The target is an outer membrane protein with a beta-barrel domain, from Arcicella.

Target sequence: MRKILYILFICSMAQVGMAQKTWNTRDSVARGVSITAGTGVSHYINTLQIDSRRVGLRQNFSCSSVRFMWEPEHRLSLGIEAGHYQIYEVQLSEGRNVNTASLSVTPILFCVQMRIFKRFYASAATGVSIHHALANALGNQSESSTMAFSNLQFSAGYIYPISKSFGLGLQTKFLSENKTEDMVFAVEAVARYQFKRRFKRIRERV

Starting minibinder sequence: MDEIIERMKNEFLRALDDPGFERSLREMFRFIFEPASEESGMSEEEIDEKAEESVRIVKSALKAMAEKFLAQAKKLLRKLSQ

Here is the predicted structure of the unmutated complex.
């Protein structure tokens, strides 16, 4: 398990690294803002070494995100992202009683995004997250919400332009929560819509 | 692997210092500040000063984030290799 996730992470980073070797000669970016919505699947990386033989551990869930970016005429973009990730669900069966505990997170992150090569990009983000824990035991439900700081997200992706304003693509993400040491790997299908302002290019006006 | 992560950081730092990015960021801050200048009577010089200060603050924050991201990326790779 950990070796497979290590390989996936390295491949994701190697794709970004290989893109650095081939310069992107087409770097025009329309001025404006964009919205990118994503949905996909996430996988919890069991860094807490939960013994799944003793408990039922669910590590795969659907996830979603929305990213708002300021996109100057440059390869760098700045923005914010909000997402929702169920991290894990733990189930403990004692006789006929089924007790469950689950953790989900809603990160709100400041994002920096860089176009690496053609339509490939990489991003890094940090900010705060709202952790939502839910437990069911003996027919009782309890829940709590806490705020955590210093989580980190790395992502890399590819967006194919369908039109001047609209694109579709794929994105991989690693989300790391520093306080709980939880790590999540996700793959999302993304749709990007870019709101452009009509300007004469500054280069043409000089 | 560490070489790839370092290369990504260096590329990011290089992009931050690119005059094109600095110019775009300055223009964005000027656009944000111009409505306030109409109400507060700020001069063009004051608007330029605030925009330039904002650019410095943002670049400084992003450079600090790059160091943090580098450290955390290396830590993540080490955990995954165990």
């Amino acid at each position: 398990m950990r070796k497979i996730l290590y390989i996936l992470f390295i491949c994701s980073m190697a794709q970004v690294g290989m893109a650095q070797k081939t310069w992107n000669t087409r770097d025009s970016v329309a001025r404006g803002v964009s919205i990118t919505a994503g949905t996909g699947v996430s996988h919890y990386i069991n860094t807490l070494q939960i013994d799944s033989r003793r408990v039922g551990l669910r590590q795969n869930f659907s996830c979603s995100s929305v990213r708002f970016m300021w996109e100057p005429e440059h390869r760098l973009s700045l923005g914010i992202e909000a997402g929702h990730y169920q991290i894990y669900e733990v189930q403990l069966s004692e006789g006929r009683n089924v007790n469950t505990a689950s953790l989900s997170v809603t990160p709100i992150l400041f994002c920096v995004q860089m176009r690496i090569f053609k339509r490939f990009y990489a991003s890094a983000a940090t900010g705060v997250s709202i952790h939502h824990a839910l437990a069911n035991a003996l027919g009782n439900q309890s829940e709590s919400s806490t705020m955590a700081f210093s989580n980190l997200q790395f992502s890399a992706g590819y967006i194919y332009p369908i039109s001047k304003s609209f694109g579709l693509g794929l994105q991989t993400k690693f989300l790391s929560e520093n306080k709980t040491e939880d790590m999540v790997f996700a793959v999302e299908a993304v749709a990007r819509y870019q709101f452009k302002r009509r300007f004469k290019r500054i280069r043409e006006r000089v | 692997m560490d070489e790839i992560i370092e290369r990504m950081k260096n590329e990011f730092l290089r992009a931050l210092d690119d005059p094109g990015f600095e110019r775009s960021l300055r223009e964005m801050f000027r656009f944000i500040f111009e409505p306030a200048s109409e109400e507060s009577g700020m001069s063009e010089e004051e608007i330029d000063e605030k925009a330039e200060e904002s650019v410095r603050i943002v670049k400084s924050a992003l450079k600090a984030m790059a160091e943090k991201f580098l450290a955390q990326a290396k830590k993540l790779l080490r955990k995954l290799s165990q």

All structures and binding changes here are computed predictions, not measurements.

## Candidate 1

We change binder phenylalanine 31 to methionine and valine 58 to arginine. Phe31, in helix 2, has no consistent partner, while Val58, in helix 3, grazes target Leu78.

With these substitutions, the binder is predicted to bind far less tightly, so the starting design remains the baseline. No reliable bound arrangement emerges. Placing a charge beside a hydrophobic leucine may be costly, but neither substitution is tested alone.

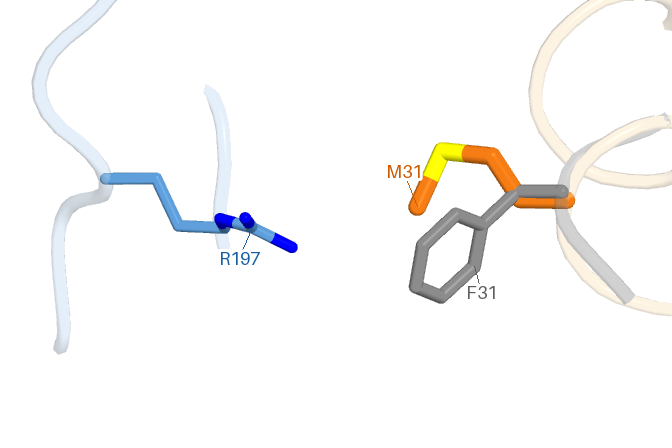
Phenylalanine 31 to methionine with target Arg197, showing the old side chain in gray, the new in orange and the target in blue. Only one of the repeated predictions is pictured each time, with dashes for its possible hydrogen bonds; the text goes by what most predictions agree on, which may be fewer bonds.

## Candidate 2

In helix 3, we change phenylalanine 69 to histidine and leucine 76 to isoleucine. Phe69 rests against target Ala124, Ala125, Thr126, Leu152 and Phe154; Leu76 meets target Phe174 and Met183.

The predicted effect on binding is favorable, and both substitutions enter the baseline. His69 stays against target Ala124, Thr126 and Leu152 and hydrogen bonds to the Ala125 backbone. Ile76 keeps target Met183, and binder Met65 gains target Ala125. Histidine plausibly helps by combining a flat ring with a polar nitrogen, though Ile76 may contribute.

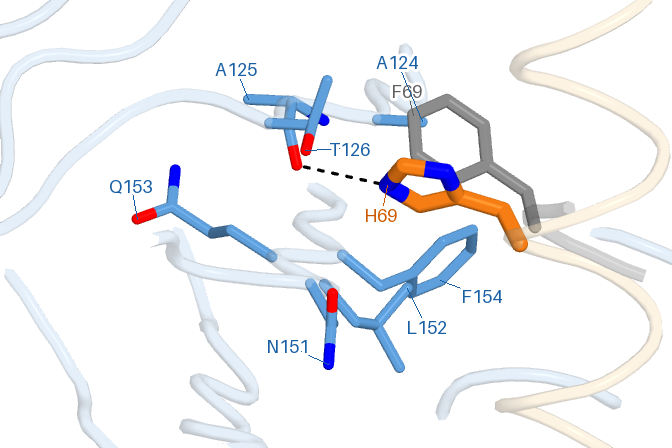
Phenylalanine 69 to histidine, with target Ala124, Ala125, Thr126, Leu152 and Phe154.

## Candidate 3

In helix 2, we change serine 24 to histidine and glutamate 34 to aspartate. Ser24 touches target Trp70 and Pro72; Glu34 makes no lasting contact.

For this variant, the predicted affinity improves, and it becomes the baseline. His24 keeps both partners, reaches target Glu73 and hydrogen bonds to its backbone. Asp34 brushes target Lys21, and binder Phe31 gains target Met18. Again a ring that also bonds to backbone is a likely, though unisolated, explanation.

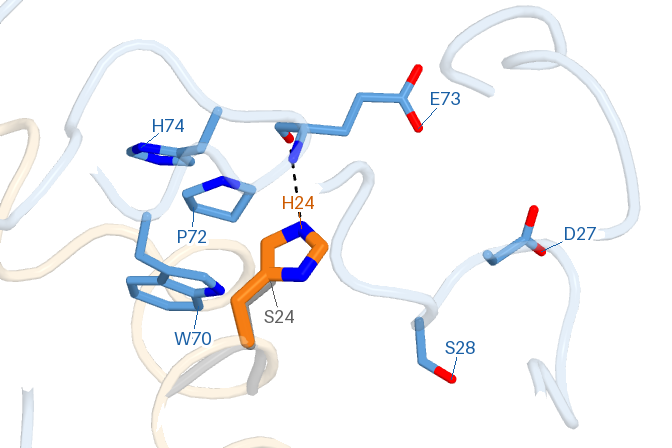
Serine 24 to histidine, with target Trp70, Pro72, Glu73 and His74.

## Candidate 4

The substitutions are glutamate 11 to methionine in helix 1 and glutamate 27 to aspartate in helix 2. Glu11 forms a salt bridge with target Arg75, while Glu27 has no regular partner.

The variant's computed affinity is far lower than that of the baseline, which we keep. Its placement on the target is uncertain. Neutral methionine cannot form the salt bridge, which may explain the loss, although Asp27 could also matter.

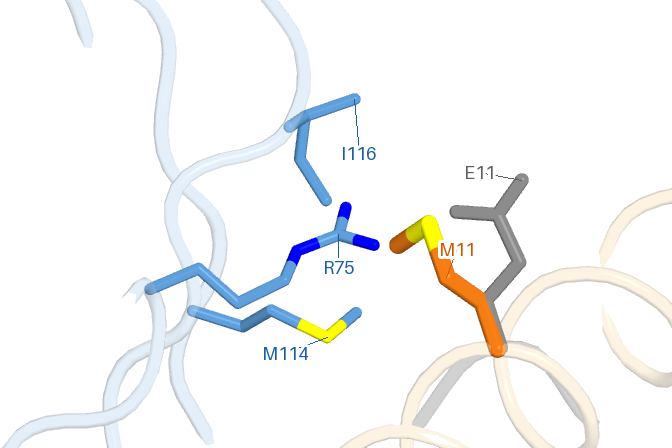
Glutamate 11 to methionine, with target Arg75, Met114 and Ile116.

## Candidate 5

We change aspartate 18 to glutamate, in the loop after helix 1, and phenylalanine 31 to arginine. Asp18 touches and hydrogen bonds to target His74; Phe31 now lies against target Gly17, Met18 and Lys21.

In predicted binding, this pair makes the binder inferior to the baseline and is dropped. The binder shifts. Glu18 keeps the hydrogen bond and adds a salt bridge to target Arg75, but binder Arg31 sits near the target's own Arg31, and binder His24 loses its backbone bond. Repulsion between the positive charges may outweigh the gains.

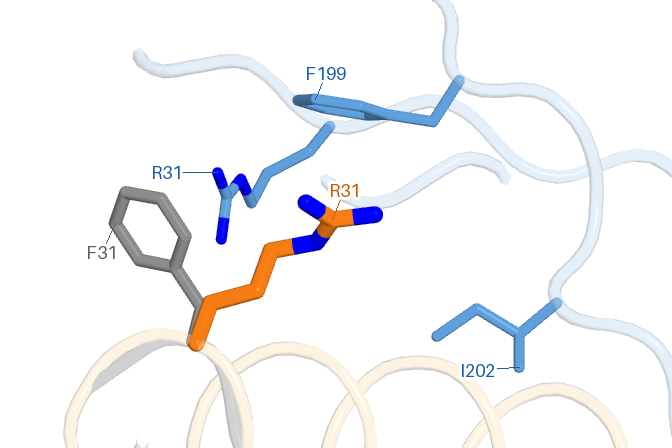
Phenylalanine 31 to arginine, with target Arg31, Phe199 and Ile202.

## Candidate 6

Next come glutamate 27 to tyrosine and, in helix 3, alanine 61 to tyrosine. Glu27 lacks a stable contact, and Ala61 only skims target Ile7.

With both tyrosines, the binder is expected to bind much less tightly, and the baseline stands. Tyr27 meets target Val29 and Tyr61 meets target Phe110, but the binder moves, and its Met28 loses target Ala14 and Met18. The added bulk may disturb the existing fit.

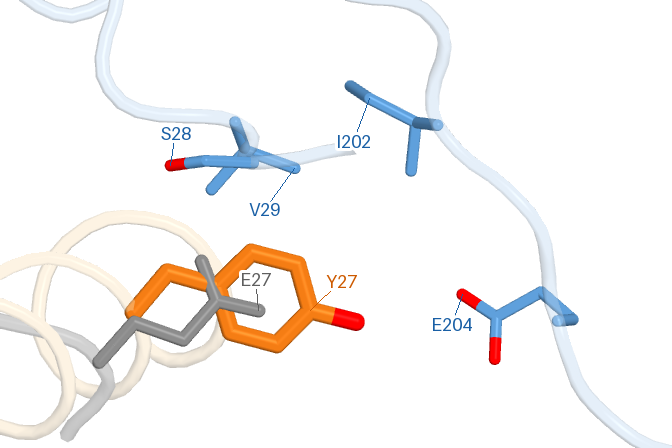
Glutamate 27 to tyrosine, with target Ser28, Val29, Ile202 and Glu204.

## Candidate 7

In helix 2, we change phenylalanine 21 to leucine and histidine 24 to valine. Phe21 nestles among target Trp70, His74, Leu76 and Leu78; His24 contacts target Trp70, Pro72 and Glu73.

The computed effect on binding is strongly unfavorable, so neither is kept. No dependable complex is found. Both rings are gone, and valine's side chain cannot hydrogen bond, so helix 2 probably loses much of its grip around target Trp70.

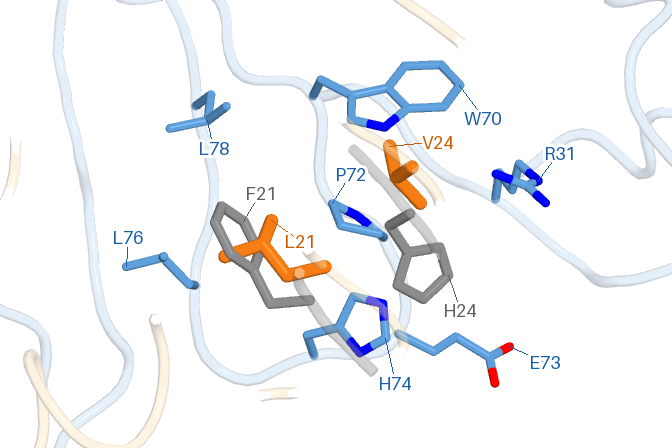
Histidine 24 to valine and phenylalanine 21 to leucine, with target Trp70, Pro72, Glu73, His74, Leu76 and Leu78.

## Candidate 8

We change phenylalanine 21 to histidine, isoleucine 32 to tyrosine and glutamine 72 to tyrosine. In helix 2, Phe21 occupies the target's Trp70 patch and Ile32 touches target Ala14. In helix 3, Gln72 contacts target Leu152 and Phe154 and hydrogen bonds to Ser176.

For this variant, the modelled affinity declines sharply, leaving the baseline unchanged. The binder docks differently: His21 lies by target Asn151, Leu152, Ser176 and Asn178, Tyr32 bonds to the backbone of target Leu5 and Tyr6, and Tyr72 has no steady partner. These contacts probably reflect displacement after the original anchors are disturbed.

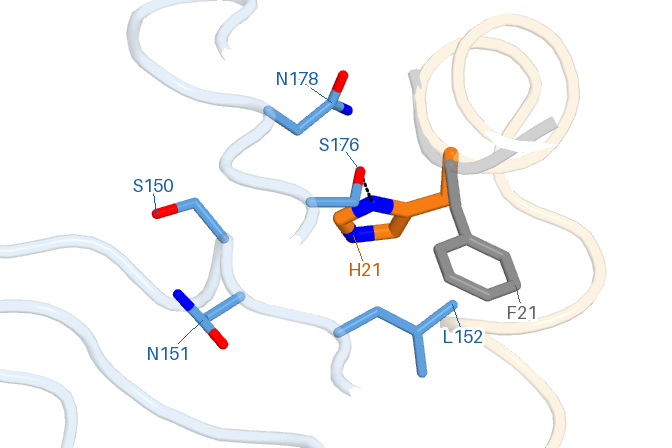
Phenylalanine 21 to histidine, with target Asn151, Leu152, Ser176 and Asn178.

## Candidate 9

The substitutions are histidine 24 to phenylalanine and, in helix 3, lysine 68 to tryptophan. His24 bonds to the target's Glu73 backbone, and Lys68 leans on target Leu152.

Compared with the baseline's, this variant's predicted affinity is much lower, and we discard it. It has no trustworthy bound position. Phenylalanine retains a ring but cannot make histidine's bond, and tryptophan may crowd its site; either could be responsible.

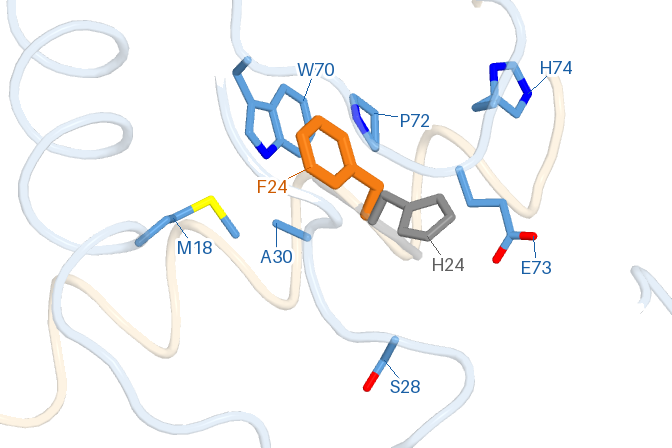
Histidine 24 to phenylalanine, with target Trp70, Pro72, Glu73 and His74.

## Candidate 10

We change leucine 25 to glutamine and lysine 68 to arginine. Leu25, in helix 2, sits against target Trp70, and Lys68 against target Leu152.

In modelled binding, the pair makes the binder far inferior to the baseline, which stays. No new contacts can be assigned with confidence. A polar amide may cover the tryptophan ring poorly, but both candidates that replace Lys68 fare badly, so that lysine may matter too.

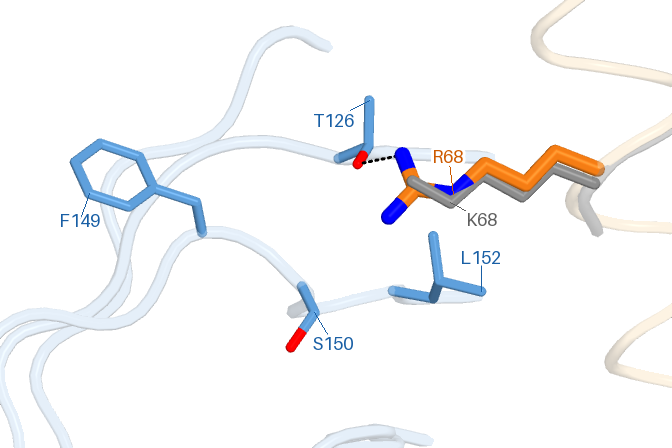
Lysine 68 to arginine, with target Thr126, Phe149, Ser150 and Leu152.

## Candidate 11

Here we change glutamate 27 to phenylalanine and methionine 65 to leucine. Glu27 has no fixed partner, whereas Met65, in helix 3, spans target Phe110, Val112, Ala124, Ala125 and Thr126.

With these substitutions, the binder is predicted to bind far less tightly, and neither goes forward. It shifts, with Phe27 touching target Ile202 and Leu65 keeping only target Thr126. Branched leucine probably lacks methionine's flexible reach across the strands. However, every candidate replacing Glu27 also suffers a large loss.

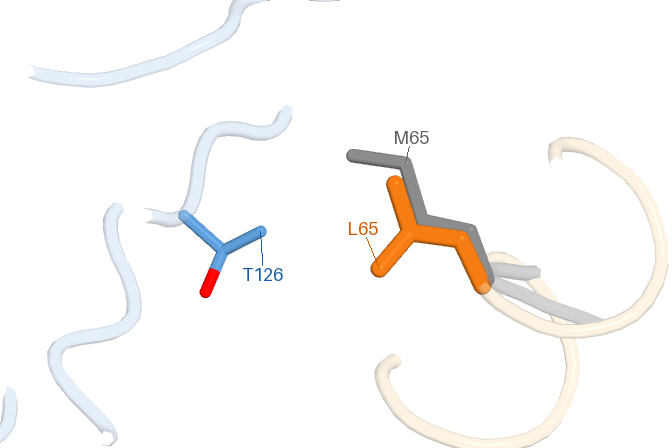
Methionine 65 to leucine, with target Thr126.

## Candidate 12

We change leucine 16 to valine in helix 1 and phenylalanine 29 to arginine in helix 2. Leu16 touches target Leu76, and Phe29 touches target Ile10.

The predicted effect on binding is about neutral, so the baseline stays. Val16 scarcely reaches target Leu76, and Arg29 finds no lasting partner. The binder shifts, gaining contacts with target Val16 and Gln20 while losing others with Ala14, Gly17 and Met18. These exchanges may roughly cancel.

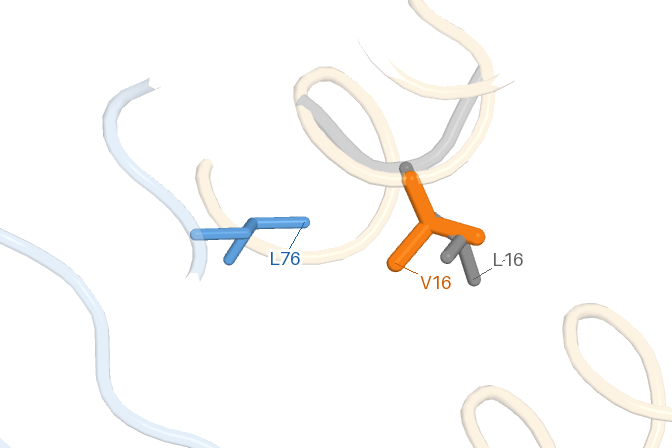
Leucine 16 to valine, with target Leu76.

## Candidate 13

We combine methionine 8 to leucine, leucine 16 to valine and phenylalanine 31 to tyrosine. In helix 1, Met8 contacts target Ile116 and Leu16 contacts target Leu76. Phe31 meets target Gly17, Met18 and Lys21.

For this variant, the computed affinity improves, and all three join the baseline. The new side chains touch the target only lightly: Leu8 at Met114 and Ile116, Val16 at Leu76, and Tyr31 at Ile202. Binder Glu11 settles against target Arg75, while binder Met28 and Met65 lose some contact. The contacts do not readily explain the gain.

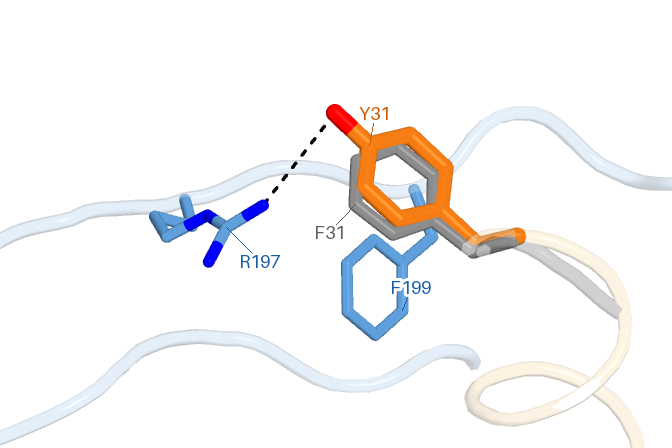
Phenylalanine 31 to tyrosine, with target Arg197 and Phe199.

## Candidate 14

We change methionine 28 to leucine in helix 2, glycine 41 to proline in the following loop, and leucine 77 to alanine in helix 3. Only Met28 has a consistent partner, target Trp70.

The variant's expected affinity is about the same as that of the baseline, which we retain. Leu28 preserves that contact, Pro41 stays clear of the target, and Ala77 grazes target Tyr6. Either hydrophobic side chain seems adequate at position 28.

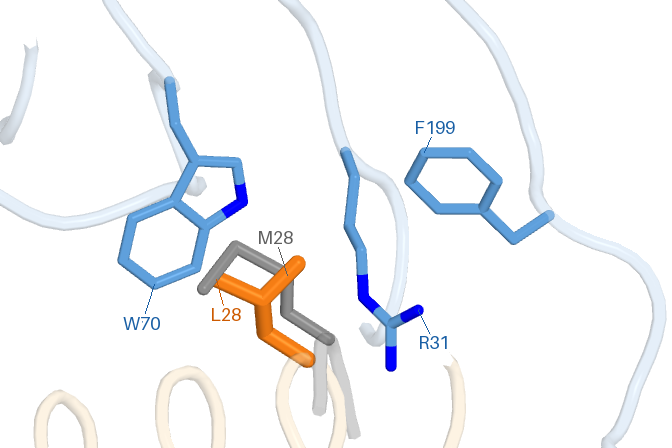
Methionine 28 to leucine, with target Arg31, Trp70 and Phe199.

## Candidate 15

Methionine 28 to leucine now accompanies arginine 7 to tryptophan in helix 1 and glutamate 44 to aspartate in helix 3. Met28 touches target Trp70; the others have no regular contacts.

In predicted binding, these substitutions leave the binder on par with the baseline and are not adopted. Leu28 again meets target Trp70, Trp7 brushes target Ile116, and Asp44 has no partner. A large ring presumably adds little when it hardly reaches the target.

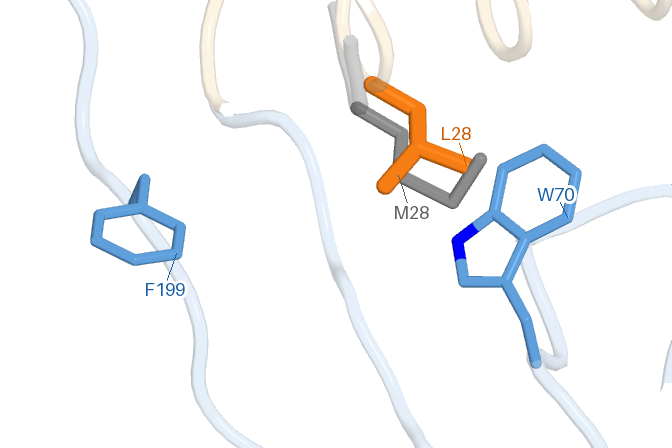
Methionine 28 to leucine, with target Trp70 and Phe199.

## Candidate 16

We change isoleucine 4 to methionine and methionine 28 to leucine. Ile4, in helix 1, makes no stable contact, while Met28 rests on target Trp70.

With this pair, the binder is predicted to bind about as tightly, and the baseline holds. Leu28 keeps target Trp70, Met4 reaches target Met13, Ala14 and Gly17, and binder Glu11 hydrogen bonds to target Gln20. Extra contact with the target's N-terminal segment apparently brings little benefit.

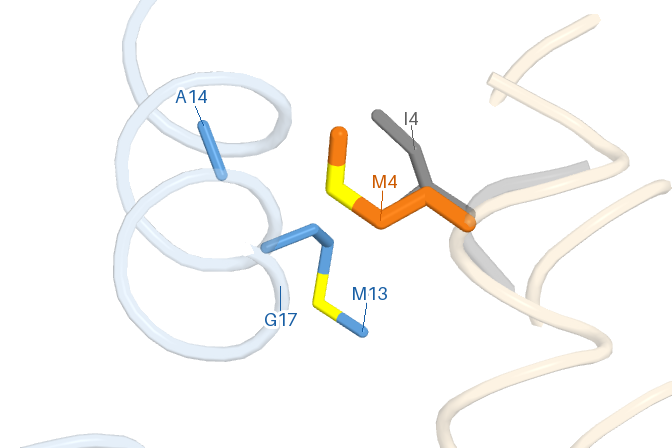
Isoleucine 4 to methionine, with target Met13, Ala14 and Gly17.

## What the target wants from a binder

The best design is candidate 13, predicted to bind far better than the start. It carries Leu8, Val16, His24, Tyr31, Asp34, His69 and Ile76.

Final sequence: MDEIIERLKNEFLRAVDDPGFERHLREMFRYIFDPASEESGMSEEEIDEKAEESVRIVKSALKAMAEKHLAQAKKILRKLSQ

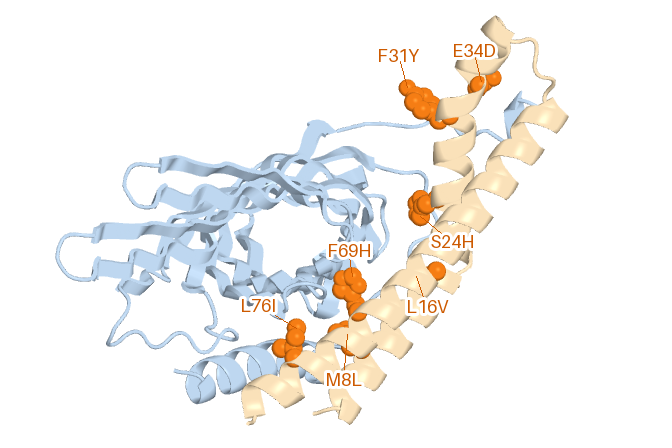
The final complex, with the target in pale blue, the binder in pale orange and side chains that differ from the start as orange spheres.

The predictions favor hydrophobic side chains across the target's strands. Binder Phe12, Ala15 and Phe21 surround target Leu76, and binder Leu25 and Met28 cover target Trp70, with leucine also tolerated at 28. Binder Leu62 and a long, flexible Met65 meet target Phe110, while binder Ala73 and Ile76 meet target Phe154.

They also favor well-placed polar groups. Binder His24 bonds to the backbone of target Glu73, and binder His69 to that of target Ala125 and Gln153. Acidic Glu11 and Asp18 pair with the target loop's Arg75 and His74, while binder Gln72 and Lys75 hydrogen bond to target Ser176 and Asn178.

The predictions disfavor candidates that remove the salt bridge at binder position 11, put polar residues at 21 or 25, add arginine at 31 or 58, enlarge Ala61, shorten Met65, or replace His24, Glu27, Lys68 or Gln72. Because substitutions always come in groups, each of these cautions is an inference.